# A minibinder for a Maribacter DUF4251 protein

The target was a DUF4251 domain-containing protein from Maribacter.

Target sequence: MKTIVASFVVLSILFSCSSTKNSISDTHPIHSLISSRSFEFTADWANPMVTQSMNAIANSGLIPPGSTISRINLAGNPNYLKVFGDSVSANLPYYGERQFGGGYGSATGIEFNGIPEDYKQTFDTDNGKYTVSFNISDKSDRYYVIMAIFPSKSTTVVVSLNNRNSIRYEGAIEALESNIKQ

Starting binder: SIEDIEFIAKFKKEELKEYAKDLIESHSIKEIEKIYEKFRKLAKKYKNDPEISSKLAIVIGQLALYLLNN

Folding the sequences together gives this model.
């Protein structure tokens, strides 16, 4: 009787422990979103690489309101990075050595459209996130993009550029609405 | 330098992520900042070479990911 009760209690404990609330289950909606190759990133914040020249800009008073030199608020600044089928498209505001402040209006952002090279989507089971990476060229600009996408859809994007300092964006992805699913 | 470019050019693109990881694991964060800046200067110099630029961008991107996350 005691042995049977002890075995039942141990078994009950194991069932309770096996009821893991795994946020990265095989049925999580993030899996279908990423595999669809049809989603859009929108940045809420830009995190430029801070340099000595950026420190001089910070002291000039040209930082947008509600921002620091390492974290620029993008409220009211429309932006995107889209992944759709075999193509990617981006228009992201840039802050760094060549661009400063949202008030200038003439600064060139990160803009590309086309078919990326070496596109990879990998699920990192140890960290419970997707990594998306690719190369793309547009005109004379060459980009390497690294996206970290969490199950909440919270996303960070690092862009490496051939002619400017790297920059990170903080934001989220959402599904793209499309009449054509590929 | 030209030797650094010849070294990078020998890698396939997929190998450059592991190369960048090895750099990160074998250097302090301050050393990585200097290495990042060195590769940034090379990327500016070779901006008109598509293959070299794309390879440099991968290394720079991995170093930037590390620096911006730490």
């Amino acid at each position: 009787m005691k042995t049977i009760v002890a075995s039942f209690v141990v078994l009950s404990i194991l069932f309770s422990c096996s009821s893991t609330k795994n946020s990265i289950s095989d049925t999580h909606p993030i899996h279908s979103l990423i595999s669809s190759r049809s989603f859009e990133f929108t940045a809420d914040w830009a995190n430029p690489m801070v340099t000595q020249s950026m420190n001089a800009i910070a002291n000039s008073g040209l930082i947008p309101p509600g921002s620091t030199i390492s974290r620029i608020n993008l409220a009211g600044n429309p932006n995107y990075l889209k992944v759709f089928g075999d193509s990617v498209s981006a228009n992201l505001p840039y802050y760094g050595e060549r661009q400063f402040g949202g008030g200038y209006g003439s600064a060139t952002g990160i803009e590309f459209n086309g078919i990326p090279e070496d596109y990879k989507q990998t699920f990192d089971t140890d960290n419970g996130k997707y990594t998306v990476s690719f190369n793309i060229s547009d005109k004379s600009d060459r980009y390497y993009v690294i996206m970290a996408i969490f199950p909440s859809k919270s996303t960070t994007v690092v862009v490496s550029l051939n002619n400017r300092n790297s920059i990170r964006y903080e934001g989220a992805i959402e599904a793209l609405e499309s009449n054509i699913k590929q | 330098s030209i030797e650094d470019i010849e070294f990078i050019a020998k890698f396939k693109k997929e190998e450059l992520k592991e190369y960048a990881k090895d750099l990160i694991e074998s250097h302090s964060i301050k050393e990585i900042e200097k290495i990042y800046e060195k590769f940034r200067k090379l990327a500016k110099k070779y901006k008109n070479d598509p293959e070299i630029s794309s390879k440099l961008a991968i290394v720079i991107g991995q170093l930037a990911l590390y620096l911006l996350n730490n």

Every structure and every shift in binding here was computed, and none was confirmed by measurement.

## Helices 3 and 4 and their connecting loop

We began with A43L and P50F. The binder's Ala43 grazed target Asn162, and Pro50 rested against target Arg142. For this variant, we'd expect weaker binding than for the starting design, our baseline. No reliable pose emerged; perhaps one of the larger side chains did not fit.

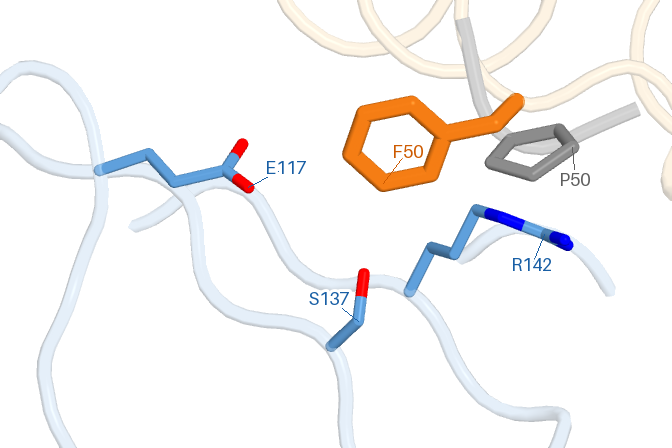
P50F beside target Glu117 and Arg142, with the old side chain gray, the new one orange and target residues blue. Only one of the repeated predictions is pictured each time, with dashes for its possible hydrogen bonds; the description keeps to bonds found in a majority of the models.

Next came D49E and N69W. Asp49 brushed target Arg142, while Asn69 hydrogen-bonded to target Arg168. Together, these presumably made the binder far inferior to the baseline. It could not be placed confidently, so losing the Arg168 bond was only one possible cause.

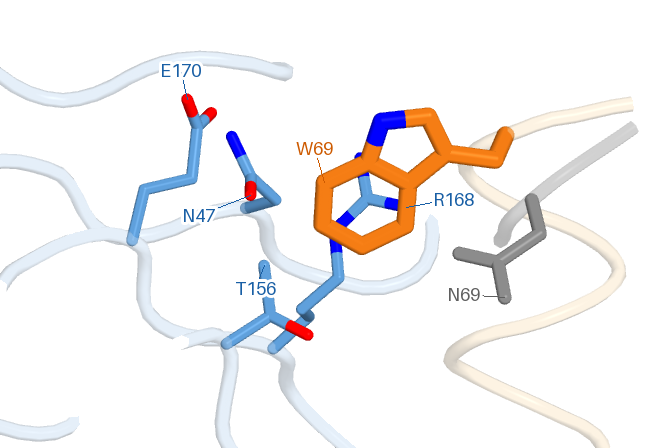
N69W overlaid on the baseline pose, near target Asn47 and Arg168.

Then we had Y36L and I58A. Tyr36 lay against target Met49 and Ser166 and hydrogen-bonded to Asn165 and Ser166; Ile58 leaned on target Asn135 and Tyr144. Modeling suggested much looser binding, with no dependable pose. Trimming two contact residues at once may have removed too much support.

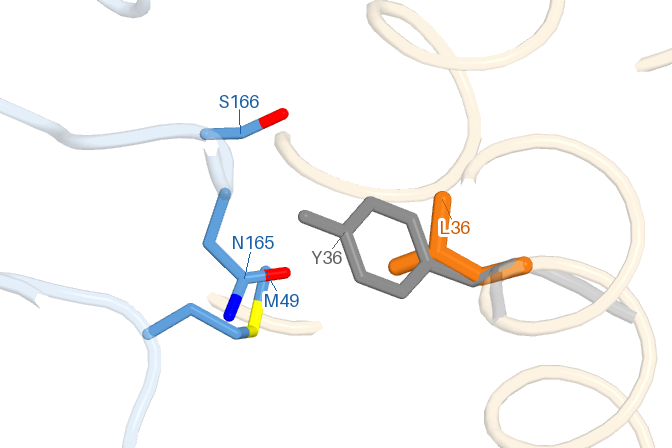
Y36L overlaid on the baseline pose, near target Met49, Asn165 and Ser166.

Y36T changed that same tyrosine, alongside G61T. Gly61 skimmed target Tyr144, Ile146, Val158 and Ser160. The pair was a large predicted loss, and the pose was uncertain. A glycine so near the target may leave little room for a branched side chain, though we could not separate the two changes.

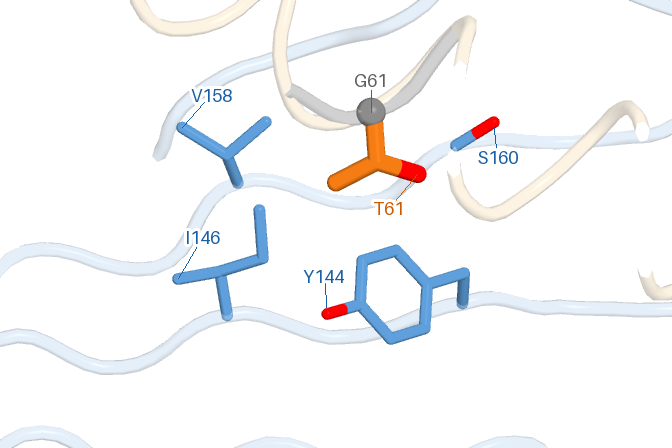
G61T overlaid on the baseline pose, facing target Tyr144, Ile146, Val158 and Ser160.

The following step combined Y36F, at the tyrosine on target Ser166, with D49E, near target Arg142. We'd expect far weaker binding here, and again no pose was trustworthy. Phenylalanine lacks the hydrogen-bonding hydroxyl, but D49E had already appeared in a poor variant, so either could have been responsible.

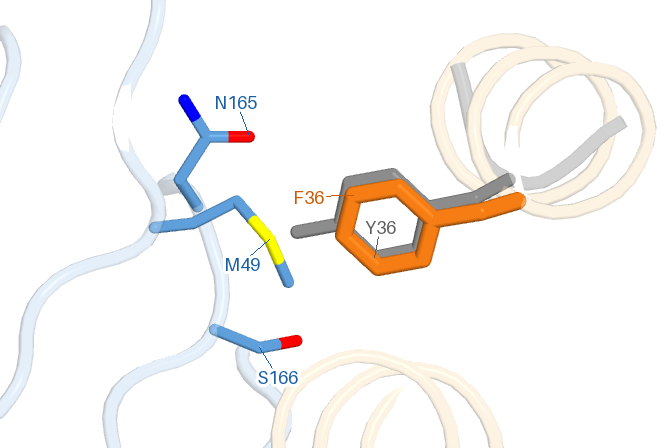
Y36F overlaid on the baseline pose, near target Met49, Asn165 and Ser166.

## The Tyr144 face and the edges of the site

Now consider K44Q and Q62Y. Lys44 just reached target Asn162, and Gln62 hydrogen-bonded to target Tyr144. These presumably made the binder far superior, and this became the baseline. Tyr62 kept the hydrogen bond and added packing against Tyr144 and Ile146, while Gln44 only grazed Asn162 and Asn163. The binder's Lys17 lost its bond to Ser133. An aromatic ring covering a hydrophobic patch was the likelier explanation, though it was not tested alone.

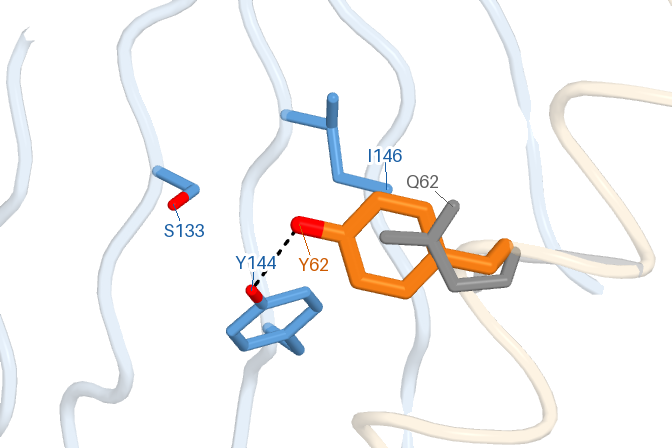
Q62Y with target Ser133, Tyr144 and Ile146.

With E14D and E37I, we changed a glutamate that brushed target Lys120 and another with no lasting target contact. The modeled complex suggested essentially unchanged binding, so the baseline stayed. Asp14 still brushed Lys120 and Ile37 found no steady partner, so both were probably too peripheral to matter.

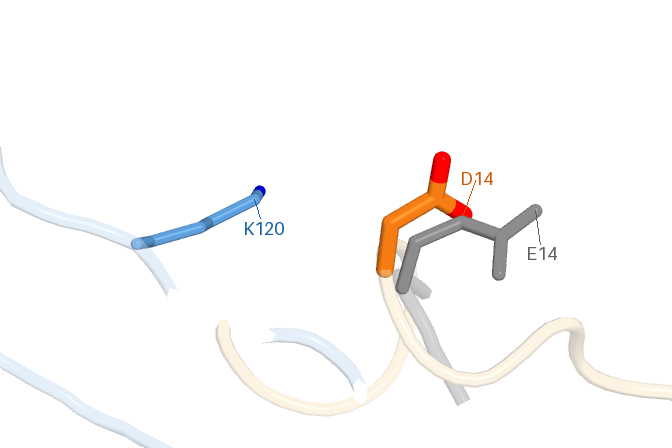
E14D beside target Lys120.

Then came R40E and L68R. Arg40 lay along target Arg164 and Asn165, hydrogen-bonding to the former's backbone and to the latter. Leu68 nestled against target Met49, Ile167 and Arg168, with a backbone bond to Arg168. This was a large predicted loss, without a credible pose. Glutamate cannot donate arginine's hydrogen bonds, and a positive charge beside Arg168 may also have hurt.

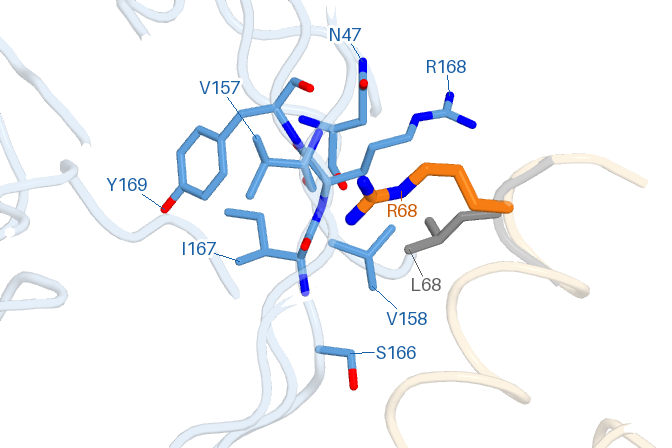
L68R overlaid on the baseline pose, near target Asn47, Ile167 and Arg168.

## Around target Arg142

We turned to S54E and Y62V. Ser54 lightly touched target Glu117, Asn135 and Arg142, and Tyr62 covered target Tyr144 and Ile146. For this variant, we'd expect weaker binding than the baseline's. Glu54 packed against Asn135 but sat near the like charge of Glu117, and Val62 merely grazed Ile146. New bonds from Glu14 to target Lys120 and from Arg40 to the target's Leu161 backbone apparently could not compensate.

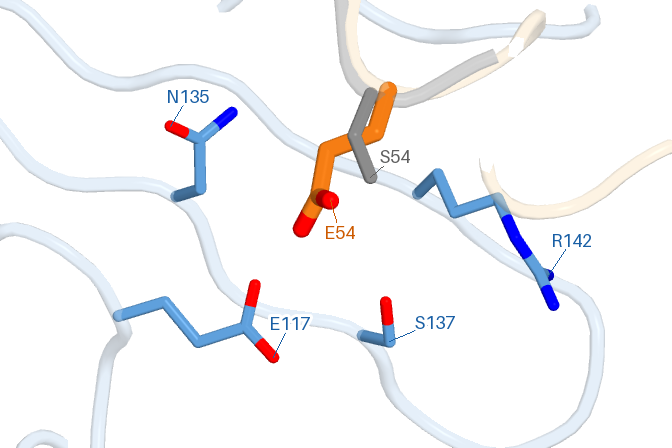
S54E among target Glu117, Asn135 and Arg142.

P50S and S54D followed, at two residues that only brushed the target: Pro50 at Arg142, and Ser54 at Glu117, Asn135 and Arg142. They presumably made the binder superior, and both were carried forward. Ser50 settled against Arg142, while Asp54 formed a salt bridge with it, packed on Asn135 and made a backbone hydrogen bond there. Notice that aspartate also sat near Glu117. Unlike glutamate, it paired with Arg142, which may have outweighed the repulsion.

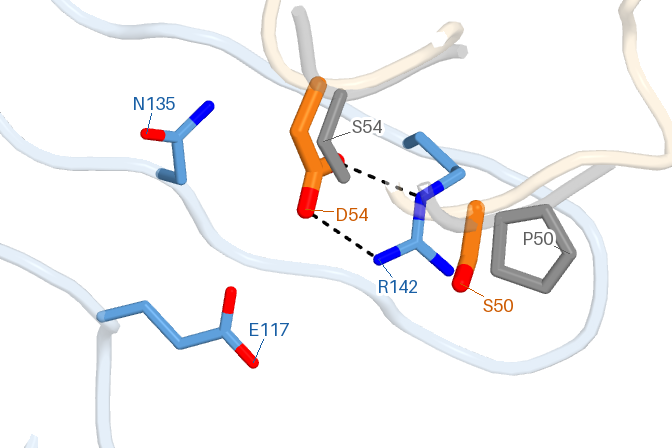
S54D and P50S with target Glu117, Asn135 and Arg142.

Next were D54L and I58L. Asp54 held that salt bridge, and Ile58 rested on target Asn135 and Tyr144. Modeling suggested much looser binding and gave no firm pose. Leucine cannot pair with Arg142, and the altered branching at position 58 may have fitted less well.

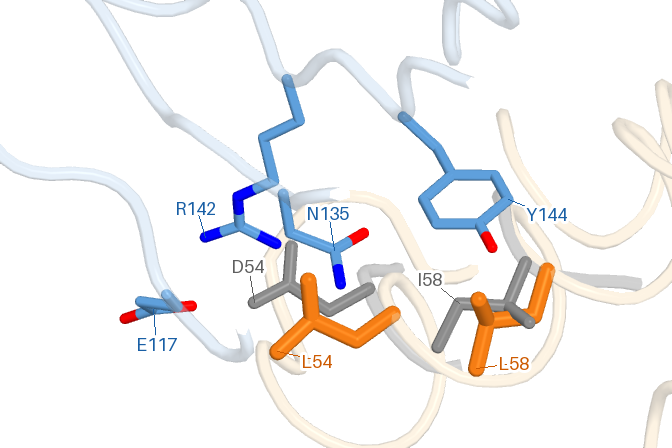
D54L and I58L near target Glu117, Asn135, Arg142 and Tyr144.

Then we had R40D and S53D. Arg40 bonded to the backbone of target Leu161 and Arg164 and lay against Arg164; Ser53 skimmed target Arg142. The pair was a large predicted loss. Asp53 gained a salt bridge to Arg142 and a hydrogen bond to Asn162, but Asp40 scarcely reached its neighbors. Elsewhere, binder Lys13 lost Glu117, Tyr36 lost Asn165, and Ile58 lost Asn135. Removing the arginine probably cost more than the new salt bridge supplied.

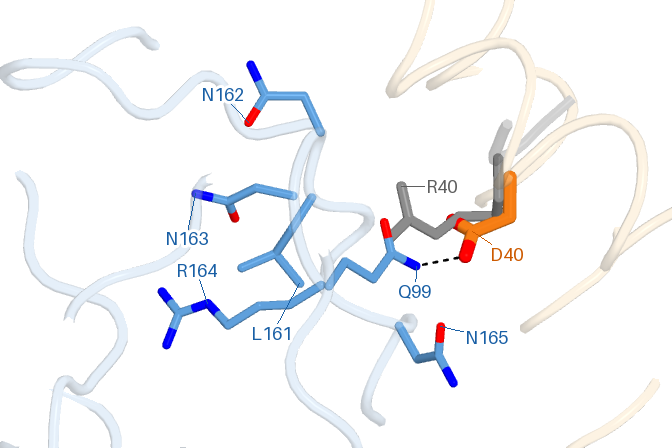
R40D beside target Leu161, Arg164 and Asn165.

## From target Met49 to Asn162

Y36L returned, now with A64L. Tyr36 contacted target Met49, Asn165 and Ser166, and Ala64 grazed target Met49, Val158 and Ser166. We'd expect far weaker binding, and the pose was unresolved. Leucine at position 64 may have crowded the interface, although the tyrosine's loss confounded that reading.

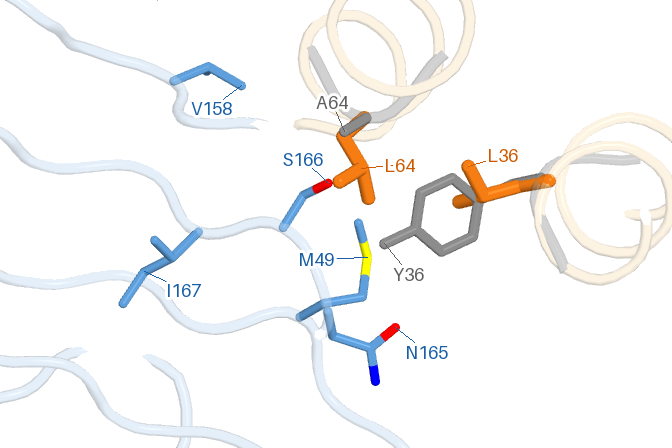
Y36L and A64L overlaid on the baseline pose, near target Met49, Val158 and Ser166.

Now take A57V and L68N. Ala57 made a backbone hydrogen bond to target Ser160; Leu68 packed against target Met49 and Arg168, with a backbone bond to the latter. These presumably left the binder on par with the baseline, which stayed. Val57 kept its bond and added packing on Tyr144, Ser160, Leu161 and Asn162. Asn68 retained Arg168 but lost Met49, and Tyr36 lost some contact with Ser166. Gains and losses may have canceled.

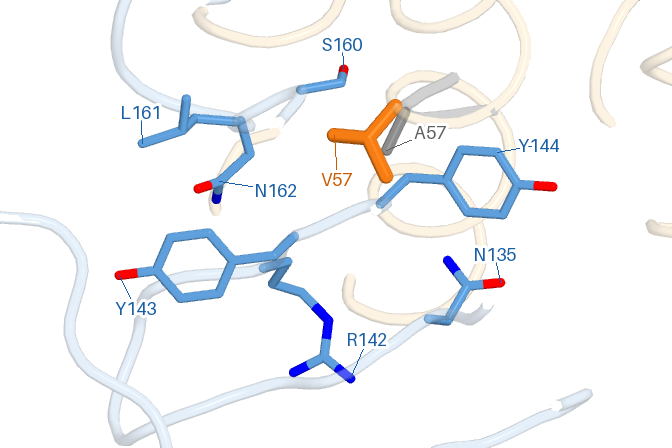
A57V among target Tyr144, Ser160, Leu161 and Asn162.

A57L and L68F changed the same two residues, the alanine at target Ser160 and the leucine at target Met49 and Arg168. The modeled complex suggested tighter binding, and this became the baseline. Leu57 gave up the backbone bond but packed against Arg142, Tyr143, Ser160, Leu161 and Asn162. Phe68 kept its backbone bond and spread across Asn47, Pro48, Met49, Val158, Ser166, Ile167 and Arg168. Binder Arg40 regained Asn165, while Tyr36 lost it. The larger hydrophobic side chains probably filled available space, though neither could be credited alone.

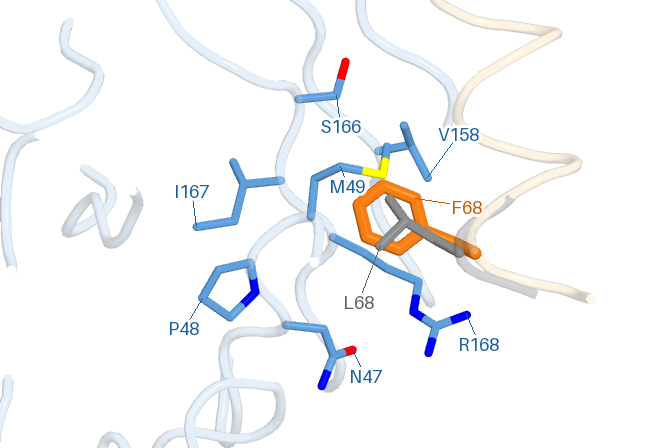
L68F among target Asn47, Pro48, Met49, Ile167 and Arg168.

Then came Y36I and E37D. Tyr36 still lay on target Met49 and hydrogen-bonded to Ser166, and Glu37 brushed target Thr51. The pair was predicted to be roughly binding-neutral and was not kept. Neither new residue held a steady target contact, though binder Ser53 gained a bond to Arg142 and Leu57 a backbone bond to Ser160. So the tyrosine appeared dispensable here, perhaps because the rest of the interface had grown.

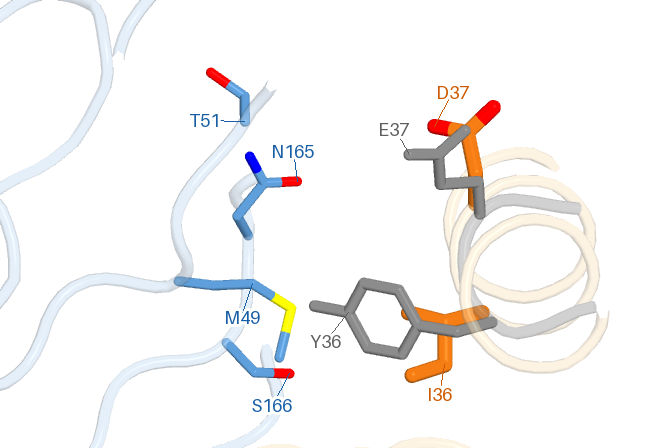
Y36I and E37D near target Met49, Thr51, Asn165 and Ser166.

## The interface as a whole

The best design carried K44Q, P50S, S54D, A57L, Q62Y and L68F. Its interface was modeled confidently, and its predicted binding was far stronger than at the start.

Final binder: SIEDIEFIAKFKKEELKEYAKDLIESHSIKEIEKIYEKFRKLAQKYKNDSEISDKLLIVIGYLALYLFNN

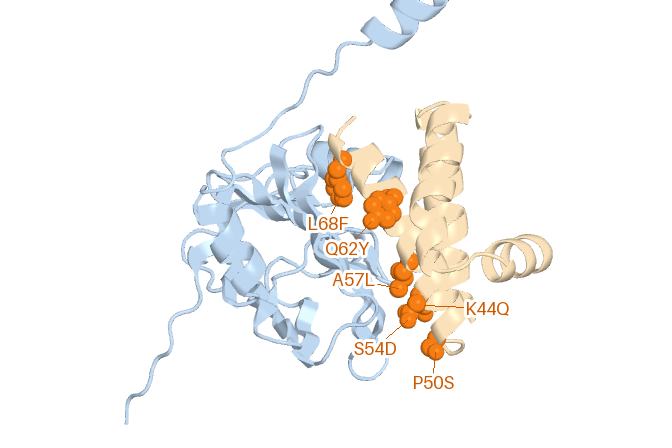
The final complex, with the target pale blue, the binder pale orange and side chains differing from the start as orange spheres.

So what did this target want? With changes always paired, individual roles remained inferences. The predictions favored broad packing from helix 4: leucine at 57 near target Leu161, isoleucine at 58 and tyrosine at 62 against Tyr144, and phenylalanine at 68 between Met49 and Arg168. Around that, they favored aspartate at 54 for Arg142, with serine at 50, and arginine at 40 along Arg164 and Asn165. Binder Lys13 kept its salt bridges to Glu117 and Asp118, and Asn69 its bond to Arg168. Tyrosine at 36 was the safer choice, though replaceable in the final design.

The predictions argued against acids at 40, leucine or glutamate at 54, arginine at 68, and added bulk at 43, 50, 61 or 64. Above all, they favored larger side chains where the target offered room, and caution where a small residue already lay close against it.